Engineer: The target is the host cell division inhibitor Icd-like protein from Gammaproteobacteria.

Target sequence: MYNWRLSTAVKLAQENFLSGIQIAFDRRTSRPYYIQFSTRCGDTAQLVTAHTQKEKRKIRDFSTRGAALRFLNSRFPGHDTLLSTDVKVVN

Starting nanobody: QVQLQESGGGLVQAGGSLRLSCAASGSDISGWRVGWYRQAPGKQRELVAVILGVITRYADSVKGRFTISRDNAKNTVYLQMDSLRPEDTAVYYCNALDLGPSEAEYWGQGTQVTVSS

Predicted complex (target, then binder):
């Protein structure tokens, strides 16, 4: 599982290297929704916050599915076919 | 620290061919996103070709004429340019992006390609 900033994920989407973008759910946190990517090469990544120091980057999380979906629609325009309608539950 | 060294540029007649090389040192780039960009005088830099794993993408203006490839044993990415046209004249740059935790991005210094009519 890789950790990507938004700029990396957008670049790979624009270059058609992604096979999917999913909203994942982790019930163990107070902000349980987060974003995962699948590449056409079989790799997976999760979206992290931007920071110059990589150890300070955190999973970009959301309190609701709707907030995550609005974020995806805003940041990945024209890539609707990559978006999953199902929430992926992660233990 | 990764360094990218481009080579293979030069002067060529229209219809000719060149092969550019981007040799990497300091890290194995076999899993990285590697792209060729070009910039002509007075124009913005544009993506020409990009490779991730075995998957390649090309700008429409070069499809069918240019081929990006990699030789992981030599830690090198190539751009084979065939059927060259005067409008392909530009400085060509190699760009490598590590998709790992650092997401580090590196640029070569560029190599000049000049296509005369």
């Amino acid at each position: 599982m890789y950790n990507w900033r938004l700029s990396t994920a957008v670049k790979l989407a624009q270059e058609n290297f992604l096979s999917g973008i999913q909203i994942a759910f982790d019930r163990r946190t107070s902000r349980p929704y987060y974003i995962q990517f699948s590449t056409r090469c079989g790799d997976t990544a999760q979206l992290v916050t931007a920071h110059t120091q990589k150890e300070k980057r955190k999973i970009r999380d959301f309190s609701t599915r709707g907030a995550a979906l609005r974020f995806l629609n805003s940041r990945f325009p024209g890539h609707d076919t990559l978006l999953s309608t199902d929430v992926k539950v992660v233990n | 620290q990764v360094q990218l060294q481009e080579s293979g540029g030069g002067l060529v007649q229209a219809g000719g061919s060149l092969r550019l090389s981007c040799a990497a040192s300091g890290s194995d780039i076999s899993g990285w996103r590697v792209g060729w960009y070009r910039q002509a005088p007075g124009k913005q830099r544009e993506l020409v070709a990009v490779i991730l794993g075995v998957i390649t993408r090309y700008a429409d203006s070069v499809k069918g004429r240019f081929t990006i490839s990699r030789d992981n044993a030599k830690n090198t990415v190539y751009l084979q340019m065939d059927s060259l046209r005067p409008e392909d004249t530009a400085v060509y740059y190699c760009n490598a992006l590590d998709l790992g935790p650092s997401e580090a991005e590196y640029w070569g210094q560029g190599t000049q390609v000049t296509v005369s009519s």

Analyst: All structures and binding outcomes here are computed predictions, not assay measurements.

Engineer: With each chain numbered sequentially, binder Glu103 in CDR3 touches target Trp4, forms salt bridges with Arg5 and Arg57, and hydrogen-bonds to Thr8 and the Arg5 backbone. What happens to binding with Glu103Tyr?

Analyst: It is predicted to get far weaker, and the parent stays. No reliable bound arrangement emerges, perhaps because the aromatic ring fits this site poorly.

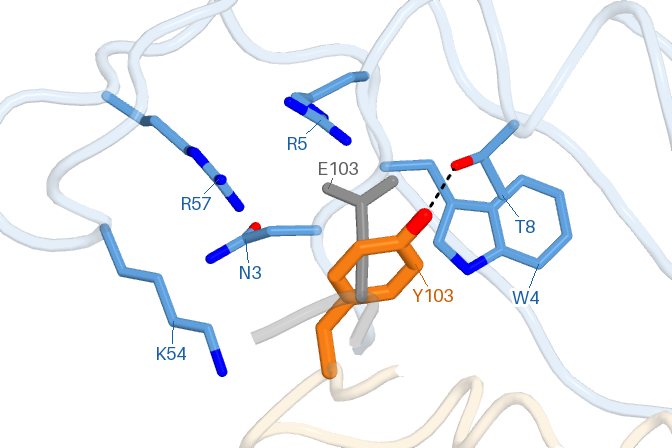
Glu103Tyr near target Trp4, Arg5, Thr8 and Arg57, with the old side chain gray, the new one orange and target residues blue. The close-ups each come from a single predicted structure, whose polar contacts are dashed; the text follows the consensus of the predictions, so the two can differ.

Engineer: Binder Leu52 in CDR2 rests against target Phe17. Would the Leu52Ile mutant lose grip?

Analyst: Yes, its predicted grip loosens, so leucine stays. Isoleucine still reaches Phe17, but branching nearer the backbone may suit the space less well.

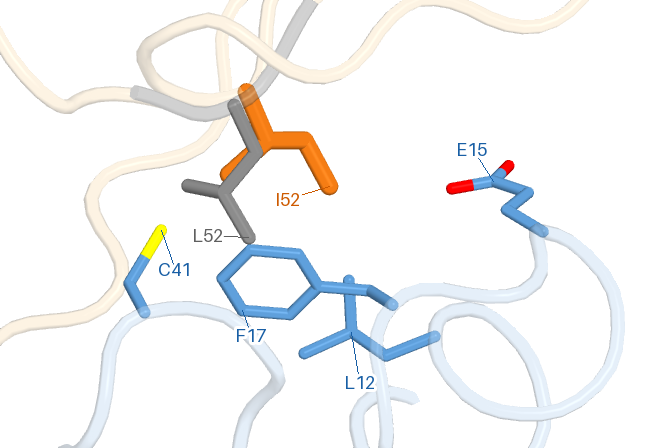
Leu52Ile beside target Phe17 and Cys41.

Engineer: Binder Val50 in CDR2 also touches target Phe17. Would Val50Asn strengthen the grip?

Analyst: Yes, modelled binding strengthens, and this becomes the parent. Asn50 keeps that contact, binder Arg33 shifts its packing from target Lys11 to Phe17, and binder Leu52 reaches target Cys41. The benefit may come from these neighbours resettling.

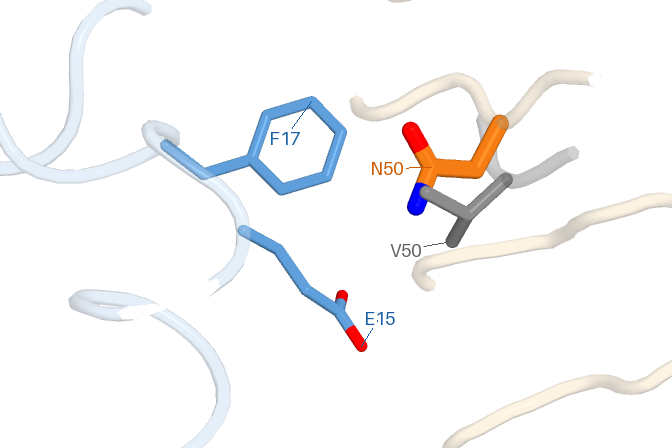
Val50Asn with target Glu15 and Phe17.

Engineer: Binder Arg33 in CDR1 pairs with target Glu15, touches Phe17 and lies near Lys11. Binder Ile55 in CDR2 meets target Phe17, Arg40 and Cys41, while binder Leu99 in CDR3 meets target Trp4 and Leu12. Explain what Arg33Gly/Ile55Thr/Leu99Asn does to binding.

Analyst: It severely impairs predicted binding and is dropped. The mutant has no dependable placement. Losing a salt bridge and hydrophobic surface together could explain that, but no single substitution can be blamed.

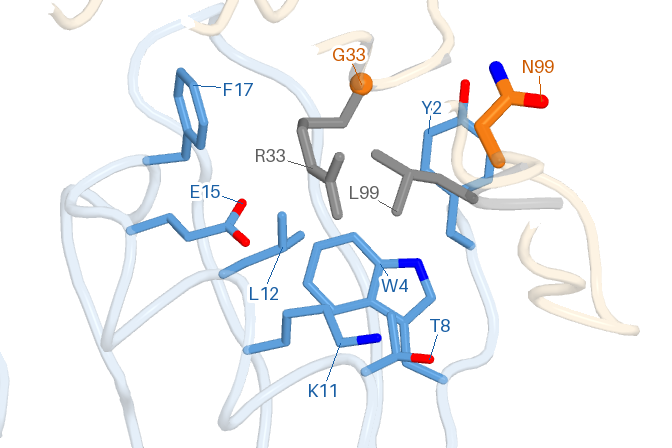
Arg33Gly and Leu99Asn laid onto the parent's pose, near target Trp4, Leu12, Glu15 and Phe17.

Engineer: Does Arg33Glu alone, reversing the binder's charge beside target Glu15 and Lys11, help or hurt?

Analyst: It hurts badly in the prediction, so arginine stays. No convincing complex forms. Repulsion from target Glu15 probably outweighs any attraction to Lys11.

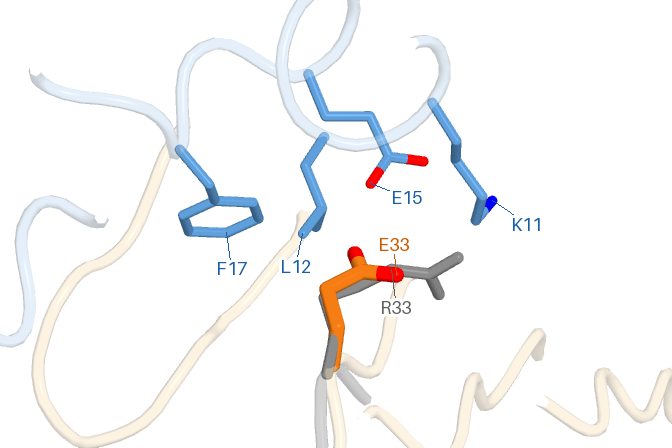
Arg33Glu among target Lys11, Leu12, Glu15 and Phe17.

Engineer: The binder's own Arg57, in CDR2, leans on target Glu15. What happens if we go with Arg57Asn?

Analyst: Predicted binding improves, and the substitution is carried forward. Asn57 hydrogen-bonds to target Asn16 and the Glu15 backbone. A short, neutral amide seems to suit this polar patch, and may also avoid repulsion from target Arg40.

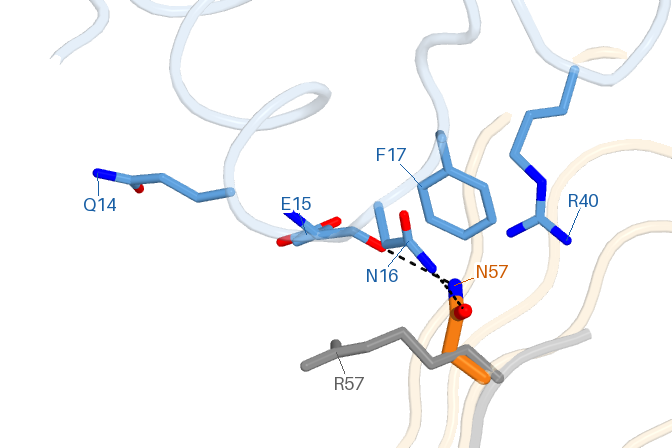
Binder Arg57Asn near target Glu15, Asn16 and Arg40.

Engineer: Binder Arg33 now touches target Leu12 as well as Glu15 and Phe17. Binder Leu52 meets Phe17, and binder Glu103 bridges target Arg5 and Arg57. Would Arg33Tyr/Leu52Met/Glu103Leu lose grip?

Analyst: No, its computed grip stays about the same, and the parent is retained. Tyr33 hydrogen-bonds to target Glu15, Met52 spreads across target Leu12, Phe17, Thr39 and Cys41, and Leu103 lies against target Trp4, Arg5 and Arg57. Binder Tyr37 and Asn95 gain hydrogen bonds to target Lys11. Together these contacts may offset the lost salt bridges.

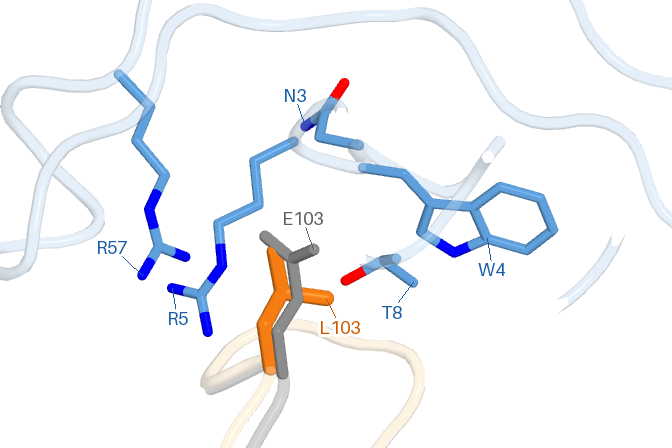
Glu103Leu with target Trp4, Arg5 and Arg57.

Engineer: Binder Leu52 touches target Phe17, binder Asn57 bonds to target Glu15 and Asn16, and binder Glu103 pairs with target Arg5 and Arg57. Would Leu52Val/Asn57Ser/Glu103Arg strengthen the grip?

Analyst: No, the predicted grip is far weaker, so the parent stands. The binder's position becomes uncertain. Arg103 could repel those target arginines, though its effect can't be separated from the other substitutions.

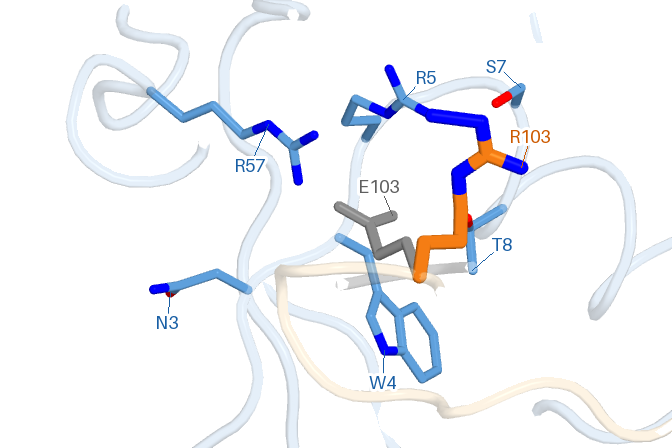
Glu103Arg near target Arg5, Thr8 and Arg57.

Engineer: Binder Trp32 in CDR1 makes no lasting contact with the target. Explain what Trp32Met does.

Analyst: It leaves modelled binding essentially unchanged and isn't kept. Methionine doesn't engage the target consistently either, which likely explains the indifference.

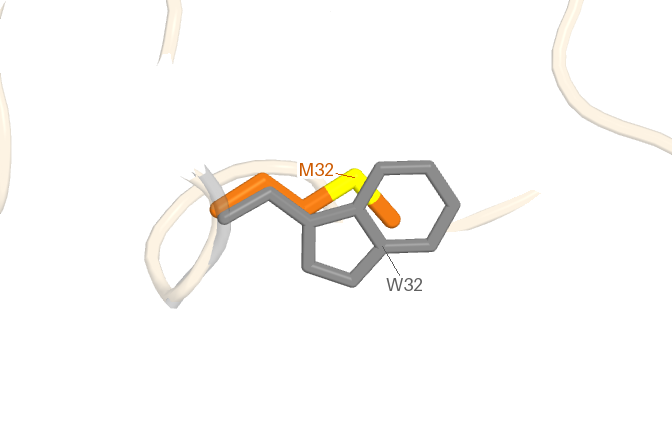
Trp32Met, with no target residue close enough to draw.

Engineer: Binder Leu99 nestles against target Trp4 and Leu12, with a backbone hydrogen bond to Trp4. Does Leu99Pro help or hurt?

Analyst: It hurts predicted binding, so leucine remains. Proline keeps the hydrogen bond but loses the packing, and binder Pro101 loses its backbone bond to target Arg57. New contacts around target Lys11 and Glu15 apparently can't replace leucine's hydrophobic reach.

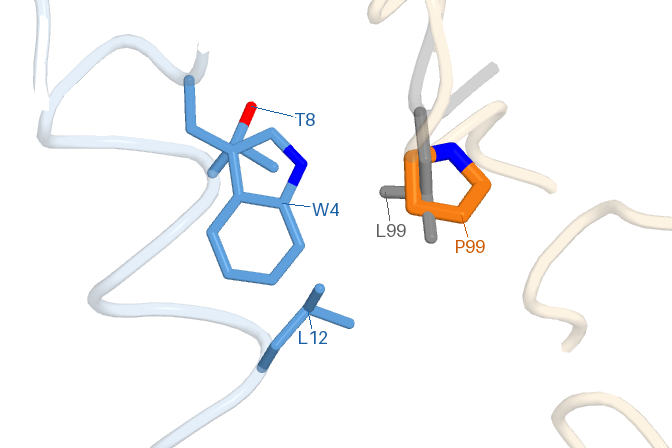
Leu99Pro beside target Trp4, Thr8 and Leu12.

Engineer: Binder Gly100 in CDR3 only grazes target Tyr2. What happens with Gly100Arg?

Analyst: Computed binding gets weaker, and glycine stays. Yet Arg100 lies against target Tyr2, hydrogen-bonds to it and forms a salt bridge with Asp43. Binder Pro101 again loses its bond to target Arg57, so the loop may depend on glycine's backbone freedom.

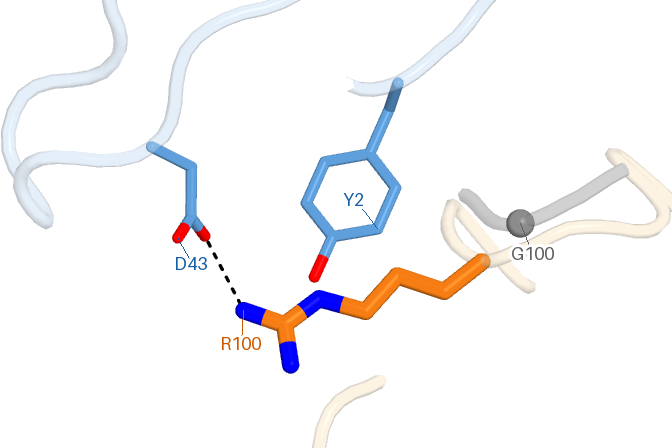
Gly100Arg with target Tyr2 and Asp43.

Engineer: Binder Ser102 in CDR3 just brushes target Arg5. Would the Ser102Asp mutant lose grip?

Analyst: Yes, its grip is expected to loosen, so serine stays. Asp102 gains a salt bridge with target Lys54, and the contacts don't explain the decline.

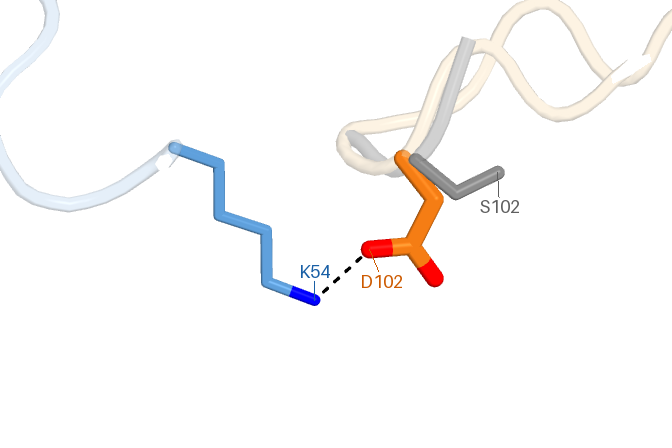
Ser102Asp beside target Lys54.

Engineer: Binder Asn57 bonds to target Glu15 and Asn16. In CDR3, Glu103 pairs with target Arg5 and Arg57, and Glu105 with target Lys11. Would Asn57Leu/Glu103Asp/Glu105Gln strengthen the grip?

Analyst: No, it greatly weakens the predicted grip and is discarded. No trustworthy binding mode appears. Leucine removes a hydrogen-bonding group, aspartate shortens the reach and glutamine removes a charge, any of which might contribute.

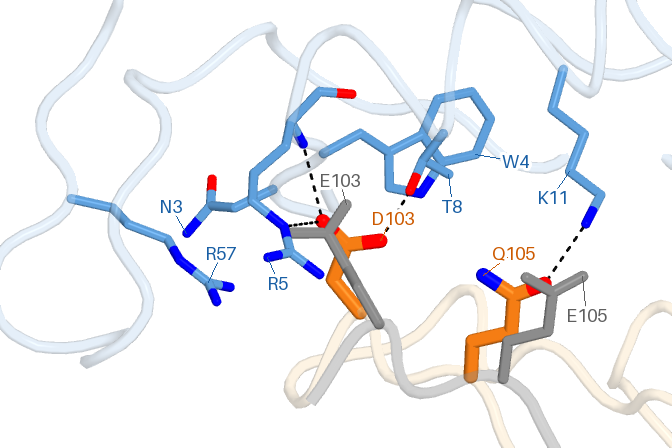
Glu103Asp and Glu105Gln near target Arg5, Thr8, Lys11 and Arg57.

Engineer: Binder Arg33 pairs with target Glu15 and touches Leu12 and Phe17, near the like-charged Lys11. Binder Val54 in CDR2 skims target Cys41, and binder Glu103 still bridges target Arg5 and Arg57. Explain what Arg33Pro/Val54Gly/Glu103Asn does.

Analyst: It enhances predicted binding and becomes the parent. Pro33 sits against target Leu12 and Phe17, while Gly54 still hardly meets Cys41. Asn103 touches target Trp4 and hydrogen-bonds to Thr8 and the Asn3 and Arg5 backbones. Binder Tyr37 gains a hydrogen bond to target Lys11, binder Asn50 gains one to the target Glu15 backbone, and binder Leu52 reaches target Thr39. Those contacts and relief of repulsion near Lys11 may outweigh the lost salt bridges, but no substitution earns individual credit.

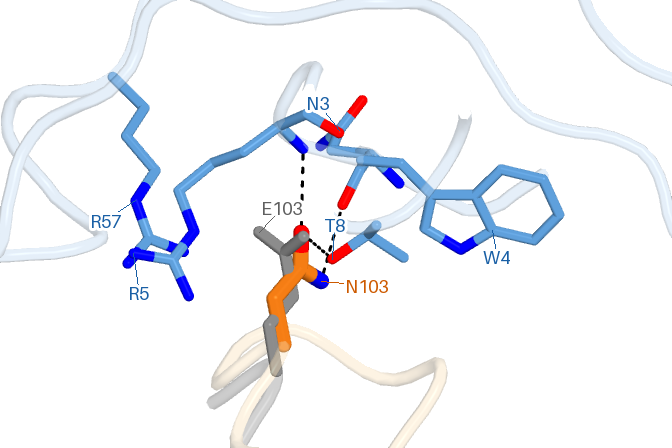
Glu103Asn among target Asn3, Trp4, Arg5 and Thr8.

Engineer: Binder Gly53 and Gly54 in CDR2 scarcely reach target Cys41, and binder Ser102 makes a backbone hydrogen bond to target Arg57. Does Gly53Thr/Gly54Leu/Ser102Tyr help or hurt?

Analyst: It hurts modelled binding, so the parent stays. Thr53 meets target Cys41, Leu54 finds no stable partner, and Tyr102 keeps the backbone bond while touching target Lys54. Binder Leu97 loses contact with target Thr8. The added bulk may shift the loops, though which substitution matters is unclear.

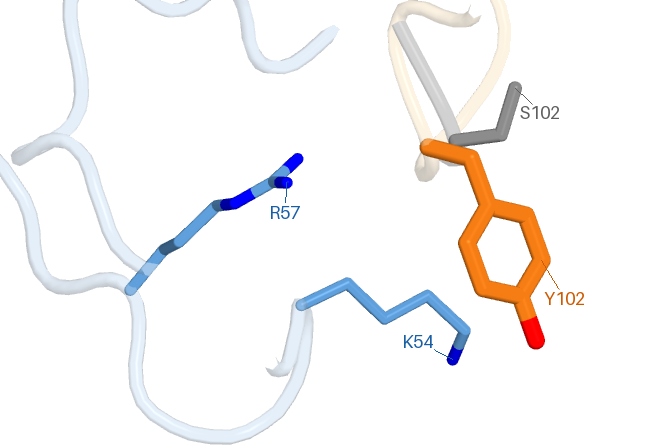
Ser102Tyr with target Lys54 and Arg57.

Engineer: Binder Asn50 touches target Phe17 and bonds to the Glu15 backbone. What happens if we revert it with Asn50Val?

Analyst: Nothing really; predicted binding is roughly unchanged, and asparagine stays. Valine contacts both target residues without the hydrogen bond, and some contacts of binder Leu52, Asn57 and Leu97 lapse. Asparagine's earlier advantage seems to depend on its surroundings.

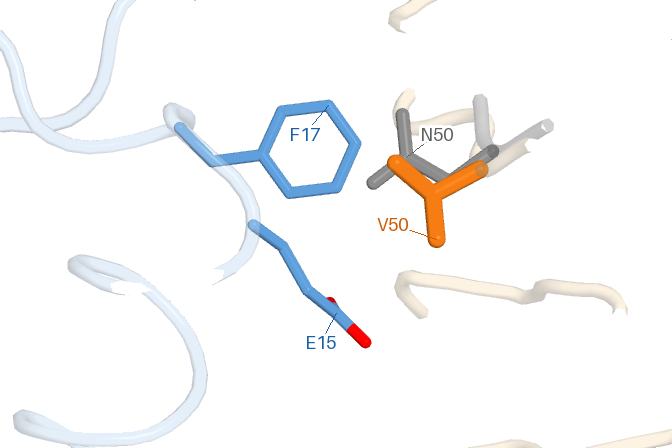
Asn50Val beside target Glu15 and Phe17.

Engineer: Which design comes out best overall?

Analyst: The one carrying Arg33Pro/Val50Asn/Val54Gly/Arg57Asn/Glu103Asn, which is predicted to bind far better than the start, with a confidently modelled interface.

Its sequence: QVQLQESGGGLVQAGGSLRLSCAASGSDISGWPVGWYRQAPGKQRELVANILGGITNYADSVKGRFTISRDNAKNTVYLQMDSLRPEDTAVYYCNALDLGPSNAEYWGQGTQVTVSS

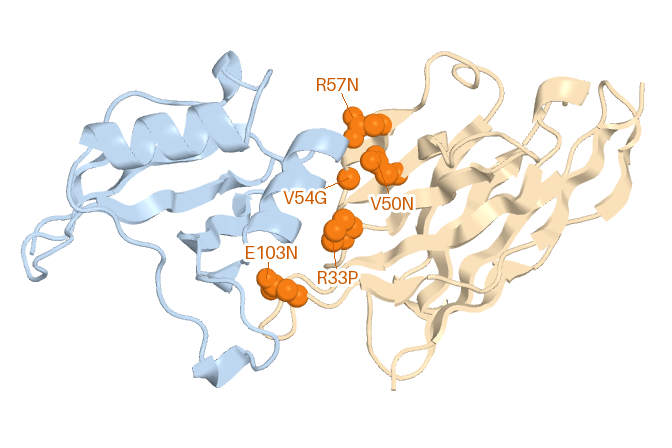
The whole final complex, with the target pale blue, the binder pale orange and side chains that differ from the start as orange spheres.

Engineer: What does this target want from a binder?

Analyst: The predictions favor hydrophobic cover on two patches. Binder Pro33, Leu52 and Ile55 gather around target Phe17, while binder Leu97 and Leu99 cover target Leu12, with Leu99 also on Trp4. Single substitutions support leucine at 52 and 99.

Around those patches, they favor compact, neutral hydrogen-bonding groups: binder Asn57 at target Glu15 and Asn16, and binder Asn103 at target Asn3, Arg5 and Thr8, though the latter is seen only in combination. Binder position 50 accepts asparagine or valine in the final setting. Target Lys11 is met by hydrogen bonds from binder Tyr37 and Asn95 and a salt bridge from Glu105.

In the binder, the predictions disfavor glutamate at 33, isoleucine at 52, proline at 99, and tyrosine or possibly arginine at 103. They also prefer Gly100 to arginine and Ser102 to aspartate, although both replacements add a salt bridge. Close fit appears to count for more here than extra charge pairs.